The target was a substrate-binding periplasmic protein from Colwellia.

Target sequence: MLANTGQNNGEIMRIWTYGDENKQTVRVPTPYYYLQTMPFSLVSRQINIVNKDDLKKYKLAKVRGVKHTNNITKGLRNVFEMNSTENMFKILQNGLVDVVLTNTIDGQLILKRLGYENIVPAKEPLAVLPLYHYIHQKNKNLVPLINQEILRLQQNGELRKLIALAEKQVISLNHQ

Starting nanobody (VHH), numbered sequentially along the chain: EVQLVESGGGLVQAGGSLRLSCVASGIDLSKYGYAWYRQPPGNERDWVATISNVGTDYADSVKGRFTVSRDNAKNTLYLQMNSLEPEDTATYYCWDFYTDIWGQGTLVTVSS

Computed backbone of the complex, before any changes:
């Protein structure tokens, strides 16, 4: 929204479709982060989810109106929609559903806040959506420079280290 | 183990066409987005094209000439390159953003 007015120089951490809806911005084409669609379940249940089809066997919960979880659950019948991530994990803890779907970091933050140590993510996400930096059209000449910097950080392994550090810091700050 | 293997490079005259393939193993191609990058001799890697579940995008220098596609049944990513120019000479790499795995590259040489 703000990038469309020219009041700032870009947008951070936006999905691909943001660019389709915000024609006054230009996507930096190398992604620098990602959003994972992650199933979580009680560790005691030893539920193994590898792909979308495995979800059919289970009673599921997701937060209402969230695109990445809507996409994964399209056509499934046993999907309960919740109004918050916190309430979603509470009904999982109480055994009312078998699996909840959210992004990995949000899930980990909420589990830490609730003190739930008996709920774990699957080994692999069901989907990964790359996140991009968007720049107002007036600054499009910076796109190649920013893109090359992101690519350099990927190629030398530094981007992955920076992501891991930032995620760890976000999780640690929620304890304070 | 996740692997990406590019093929289809070679020597071609300007104006010609090539189709590059990137075969993925150990990963489900339908879950992720993929990109083609190229590295001209003596230069850094540049982005060429991206395909994801929500669309495709191309660098301005290849728009209208190159088409990215994928065949999920064969777990293969394609880059159709038409109207090739000498400036397209490069090693072409496919890349999976989730695993951060690059292929070994395939060399395309476009002669004038």
């Amino acid at each position: 929204m703000l990038a469309n007015t020219g009041q700032n120089n870009g947008e951070i951490m936006r999905i691909w479709t943001y660019g389709d809806e915000n024609k006054q911005t230009v996507r930096v084409p190398t992604p620098y982060y990602y959003l994972q669609t992650m199933p979580f379940s009680l560790v005691s249940r030893q539920i193994n989810i590898v792909n979308k089809d495995d979800l059919k066997k289970y009673k599921l919960a997701k937060v209402r109106g969230v695109k990445h979880t809507n996409n994964i659950t399209k056509g499934l019948r046993n999907v309960f929609e919740m109004n918050s991530t916190e309430n979603m994990f509470k009904i999982l803890q109480n055994g009312l559903v078998d699996v909840v779907l959210t992004n990995t970091i949000d899930g980990q933050l909420i589990l830490k806040r609730l003190g739930y140590e008996n709920i774990v993510p699957a080994k692999e996400p069901l989907a990964v959506l790359p996140l991009y930096h968007y720049i107002h059209q007036k600054n499009k000449n910076l796109v190649p420079l920013i893109n090359q910097e992101i690519l350099r950080l990927q190629q030398n392994g530094e981007l992955r280290k920076l992501i891991a550090l930032a995620e760890k810091q976000v999780i640690s700050l929620n304890h304070q | 183990e996740v692997q990406l293997v590019e093929s289809g490079g070679g020597l071609v005259q300007a104006g010609g066409s090539l189709r590059l393939s990137c075969v993925a193993s150990g990963i489900d191609l339908s879950k992720y987005g993929y990109a083609w990058y190229r590295q001209p001799p003596g230069n850094e890697r540049d982005w060429v094209a991206t395909i994801s579940n929500v669309g495709t995008d191309y660098a301005d220098s290849v728009k209208g000439r190159f088409t990215v596609s994928r065949d999920n049944a064969k777990n293969t990513l394609y880059l159709q390159m038409n109207s090739l120019e000498p400036e397209d000479t490069a090693t072409y790499y496919c890349w999976d953003f989730y695993t951060d795995i690059w292929g070994q590259g395939t060399l395309v040489t476009v002669s004038s």

All structures and binding outcomes described here were predicted by computation rather than measured.

## Candidate 1: Trp95Pro

The binder's Trp95, in CDR3, lay against target Pro31 and Gln154. With Trp95Pro under evaluation, the result was a looser predicted binder than the baseline, at this point the starting design. No reliable pose emerged. Proline removes a broad ring and restricts the backbone, and either could have hurt.

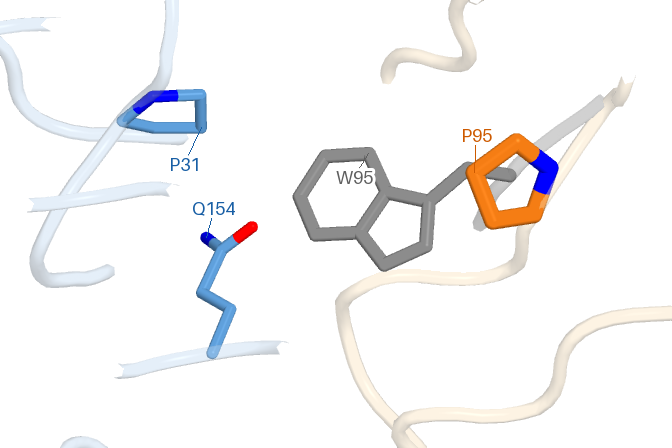
Trp95Pro laid onto the baseline pose near target Pro31 and Gln154, with the old side chain gray, the new one orange and target residues blue. In every panel, a dashed line is a polar contact in that particular model; the discussion ignores those that don't recur across predictions.

## Candidate 2: Phe97Tyr and Tyr98Ser

In CDR3, Phe97 touched target Pro31, Val128 and Pro130, while Tyr98 met target Val128 and hydrogen-bonded through its backbone to target Arg160. When Phe97Tyr and Tyr98Ser were introduced, predicted binding weakened. The binder could not be placed confidently. Losing the ring at 98 was a plausible cause, but neither substitution was tested alone.

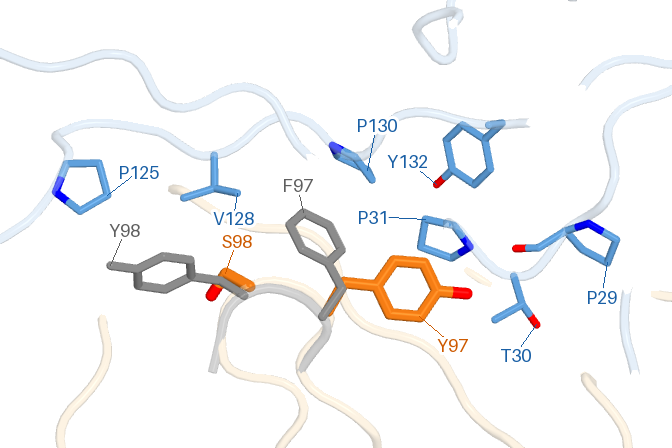
Phe97Tyr and Tyr98Ser laid onto the baseline pose near target Pro31, Val128 and Pro130.

## Candidate 3: Lys31Ala, Tyr32Phe, Thr99Arg and Asp100Asn

In CDR1, Lys31 hydrogen-bonded to the backbone of target Val50, and Tyr32 rested on target Val128. In CDR3, Thr99's backbone and Asp100's charge both engaged target Arg160. The sequence containing all four substitutions was predicted to bind more tightly and became the baseline.

Ala31 formed a backbone-to-backbone hydrogen bond with target Val128, which Phe32 still touched. Arg99 added a salt bridge to target Glu124, and Asn100 bonded to the backbone of target Gln154. A smaller residue at 31 may have let CDR1 settle against the target's strand, though no substitution could be credited individually.

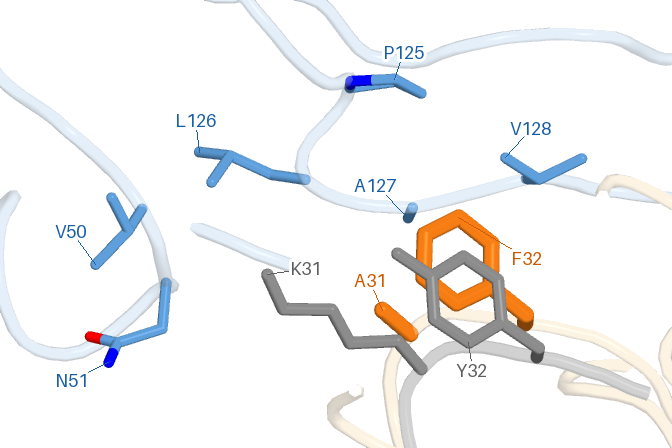
Lys31Ala and Tyr32Phe near target Val50, Ala127 and Val128.

## Candidate 4: Asn100Trp

Asn100 leaned on target Gln154 and hydrogen-bonded to its backbone. Evaluating Asn100Trp gave a binder predicted to be about as tight as the baseline, which was kept. The tryptophan spread over target Gln154, Leu159, Arg160 and Ile163. That extra packing perhaps only offset the loss of the hydrogen bond and of Phe97's contact with target Tyr34.

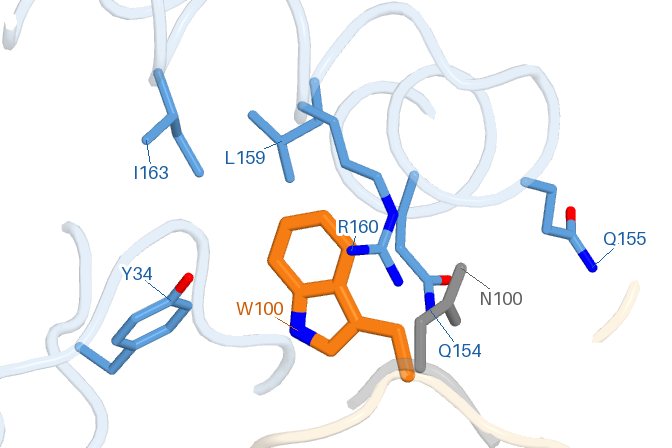
Asn100Trp near target Gln154, Leu159, Arg160 and Ile163.

## Candidate 5: Val54Glu

Val54, in CDR2, sat against target Trp16. When Val54Glu was introduced, predicted binding improved, and this became the baseline. Glu54 kept that contact and also reached target Thr17 and Leu129. No salt bridge appeared, so the benefit probably came from the longer side chain's reach.

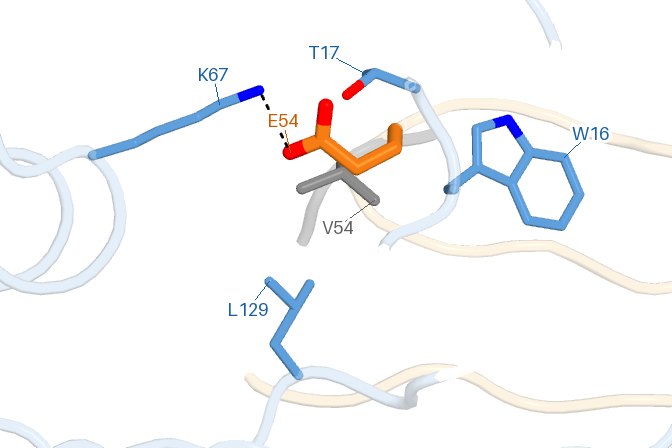
Val54Glu near target Trp16, Thr17 and Leu129.

## Candidate 6: Asp28Ser

Asp28, in CDR1, only grazed target Lys52. The sequence containing Asp28Ser bound with essentially unchanged predicted tightness, and the baseline stayed. Ser28 made no persistent contact, suggesting that this position contributed little.

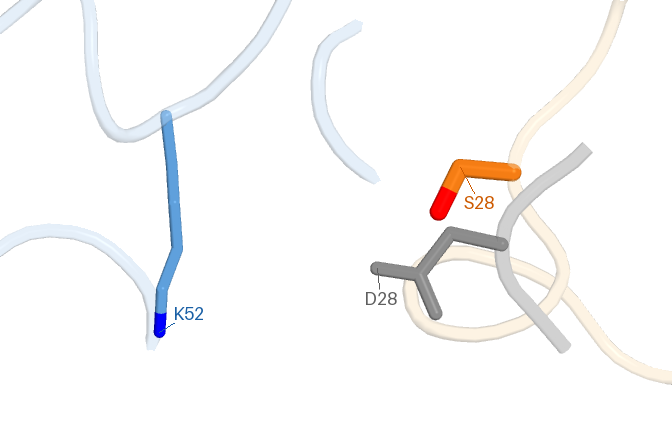
Asp28Ser near target Lys52.

## Candidate 7: Thr56Ser and Asn100Ser

Thr56, in CDR2, had no lasting target contact, while Asn100 hydrogen-bonded to the backbone of target Gln154. Evaluating Thr56Ser with Asn100Ser gave a looser predicted binder than the baseline. Ser56 merely brushed target Trp16, and Ser100 target Arg160. Unlike tryptophan, serine offered little packing in exchange for the lost bond, which might explain the decline, although Thr56Ser could also have contributed.

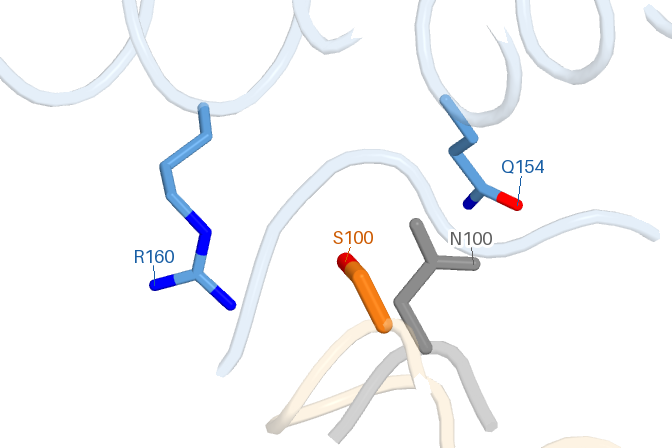
Asn100Ser near target Gln154 and Arg160.

## Candidate 8: Gly55Ile and Tyr98Asp

Gly55, in CDR2, made no regular contact. Tyr98 nestled among target Tyr34, Pro125 and Val128, with a backbone hydrogen bond to target Arg160. When Gly55Ile and Tyr98Asp were introduced, predicted binding weakened greatly, and no trustworthy pose remained. Aspartate would put a charge against a largely nonpolar patch, while isoleucine might strain a loop that relied on glycine's flexibility.

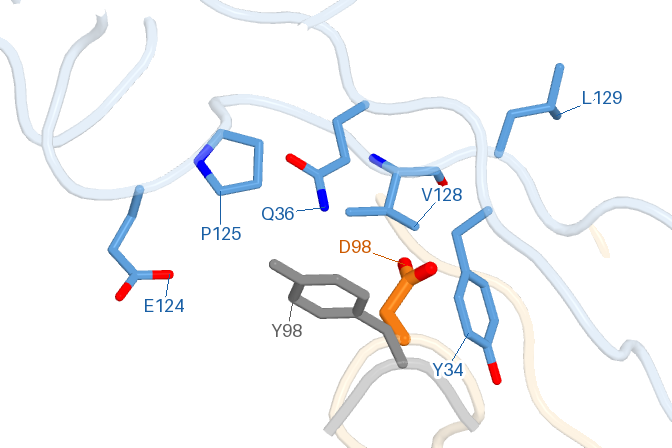
Tyr98Asp laid onto the baseline pose near target Tyr34, Pro125 and Val128.

## Candidate 9: Gly33Ala and Phe97Thr

Gly33, in CDR1, had no stable contact. Phe97 touched target Pro31, Tyr34 and Pro130, and its backbone hydrogen-bonded to that tyrosine. The sequence containing Gly33Ala and Phe97Thr was predicted to bind more tightly and became the baseline.

Ala33 now covered target Pro130. Thr97 still met target Pro31 and Tyr34, adding a side-chain hydrogen bond to the latter and a backbone bond to target Gln154. Binder Ala31 and Phe32 gained packing on target Ala127 and Leu126, respectively, and framework Tyr37 bonded to target Asn147. The pair may have been complementary, with alanine filling space that the phenylalanine had vacated.

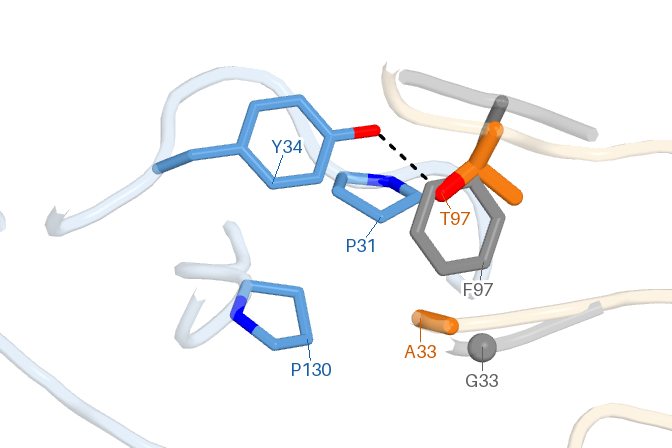
Phe97Thr and Gly33Ala near target Pro31, Tyr34 and Pro130.

## Candidate 10: Ala31Lys, Ala33Gly, Glu54Val and Arg99Thr

These substitutions restored starting residues. Ala31 had engaged target Ala127 and Val128, Ala33 target Pro130, and Glu54 target Trp16 and Leu129, while Arg99 only skimmed target Glu124. Evaluated together, they gave a far looser predicted binder than the baseline.

Lys31 reached the backbones of target Val50 and Pro125, but the packing of these positions on target Ala127, Pro130 and Leu129 vanished. Phe32 also lost target Leu126 and Ala127. Poorer fit along this strand was a likely cause.

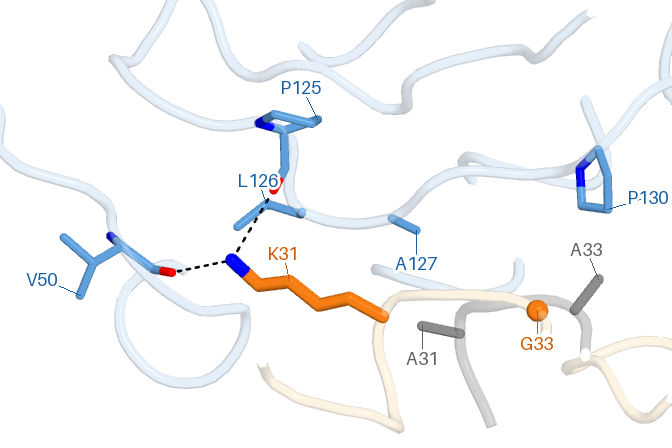
Ala31Lys and Ala33Gly near target Val50, Leu126, Ala127 and Pro130.

## Candidate 11: Asp57Glu

Asp57, in CDR2, rested on target Trp16 and formed a salt bridge with target Arg27. When Asp57Glu was introduced, predicted binding weakened. The salt bridge survived, but both Glu57 and binder Glu54 came off target Trp16. The charge was unchanged, so the extra methylene probably disturbed the loop's fit.

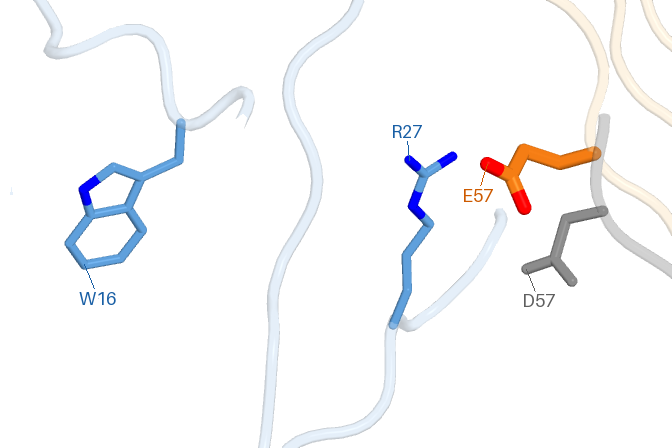
Asp57Glu near target Trp16 and Arg27.

## Candidate 12: Ala31Lys

Ala31 lay against target Ala127 and shared a backbone hydrogen bond with target Val128. The sequence containing Ala31Lys alone was predicted to bind far more loosely.

Lys31 kept that bond, touched target Leu126 and bonded to the backbone of target Val50. However, it left target Ala127, Phe32 lost target Leu126 and Ala127, and Tyr37 lost its bond to target Asn147. The long side chain seemed to prevent close seating of CDR1, a cost that its new hydrogen bond did not repay.

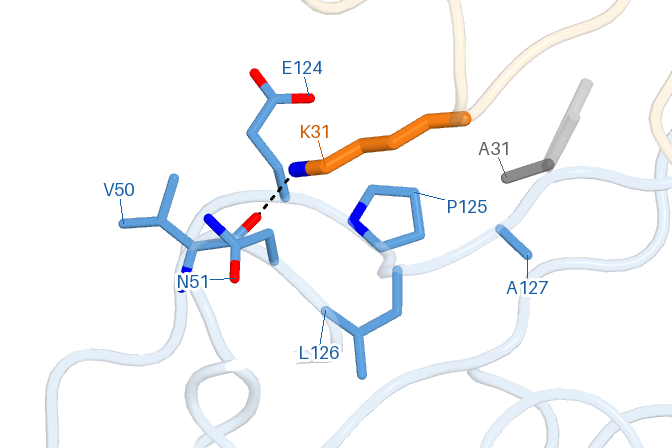
Ala31Lys near target Val50, Leu126 and Ala127.

## Candidate 13: Arg99Gln and Asn100Asp

Arg99 made only glancing contact with target Glu124, and Asn100 rested on target Gln154. Evaluating Arg99Gln with Asn100Asp gave a much looser predicted binder, with no dependable pose. The pair made CDR3 more negative, which may have been unfavorable near target Glu124. Still, the starting design had docked with Asp100, and these light contacts did not explain so large a loss.

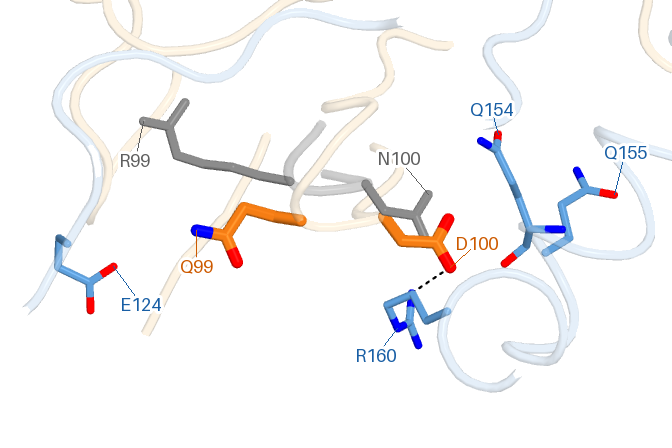
Asn100Asp and Arg99Gln near target Glu124, Gln154 and Arg160.

## Candidate 14: Glu54Thr

Glu54 spanned target Trp16 and Leu129. When Glu54Thr was introduced, predicted binding weakened. Thr54 touched only the tryptophan, and binder Tyr98 lost its backbone bond to target Tyr34. Like valine, threonine is short and branched, and it apparently could not reach the leucine.

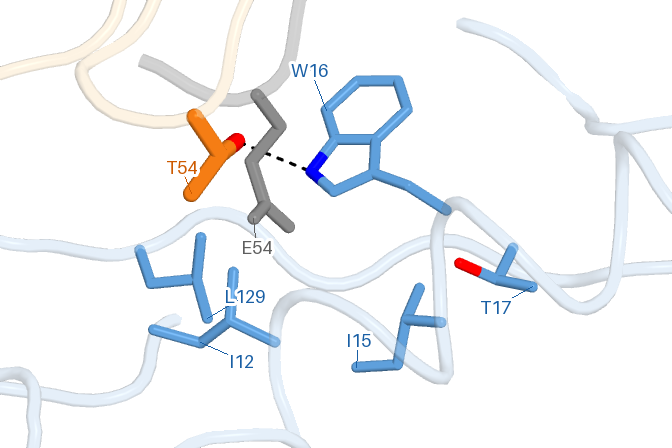
Glu54Thr near target Trp16, Thr17 and Leu129.

## Candidate 15: Asp28Glu, Gly55Asp, Tyr98Arg and Asn100Gln

Asp28 formed a salt bridge with target Lys52, Gly55 grazed target Trp16, and Asn100 touched target Gln154. Tyr98 lay among target Tyr34, Pro125 and Val128, hydrogen-bonding to target Tyr34 and Gln36. The sequence containing all four substitutions was predicted to bind far more loosely and had no credible pose. Losing Tyr98 was a reasonable suspect, since every candidate lacking it fared worse, but it was never replaced alone.

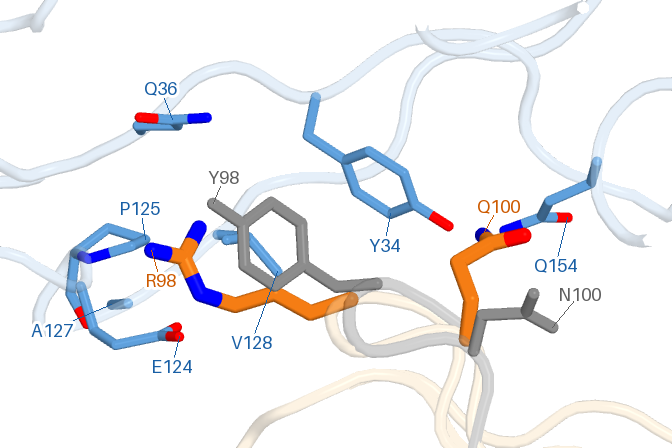
Tyr98Arg and Asn100Gln laid onto the baseline pose near target Tyr34, Gln36, Val128 and Gln154.

## The final design and what the target favored

Candidate 9 was the best overall, carrying Lys31Ala, Tyr32Phe, Gly33Ala, Val54Glu, Phe97Thr, Thr99Arg and Asp100Asn. It was predicted to bind far better than the starting design, with a moderately confident interface.

Final sequence: EVQLVESGGGLVQAGGSLRLSCVASGIDLSAFAYAWYRQPPGNERDWVATISNEGTDYADSVKGRFTVSRDNAKNTLYLQMNSLEPEDTATYYCWDTYRNIWGQGTLVTVSS

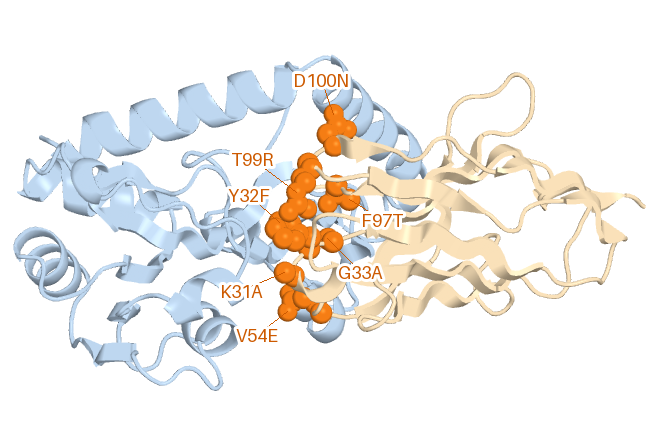
The final complex, with the target pale blue, the binder pale orange and side chains that differ from the start as orange spheres.

The predictions favored a close fit to the target strand from Leu126 to Pro130, with a small residue at binder position 31, an aromatic at 32 and alanine at 33. In CDR2, they favored glutamate's reach at 54 and the shorter aspartate at 57, both against target Trp16, with Asp57 also pairing with target Arg27.

In CDR3, they favored keeping Trp95 and Tyr98 for packing, and a small hydrogen-bonding threonine at 97, tested only alongside Ala33. Position 100 accepted asparagine or tryptophan, and 28 tolerated serine. Framework Tyr37, Arg45, Trp47, Asp60 and Trp102 also met the target but were never varied.

The clearest things to avoid were lysine at 31, proline at 95, short branched residues at 54 and glutamate at 57. Evidence from combined substitutions also argued against replacing Gly55 or Tyr98, or making positions 99 and 100 more negative.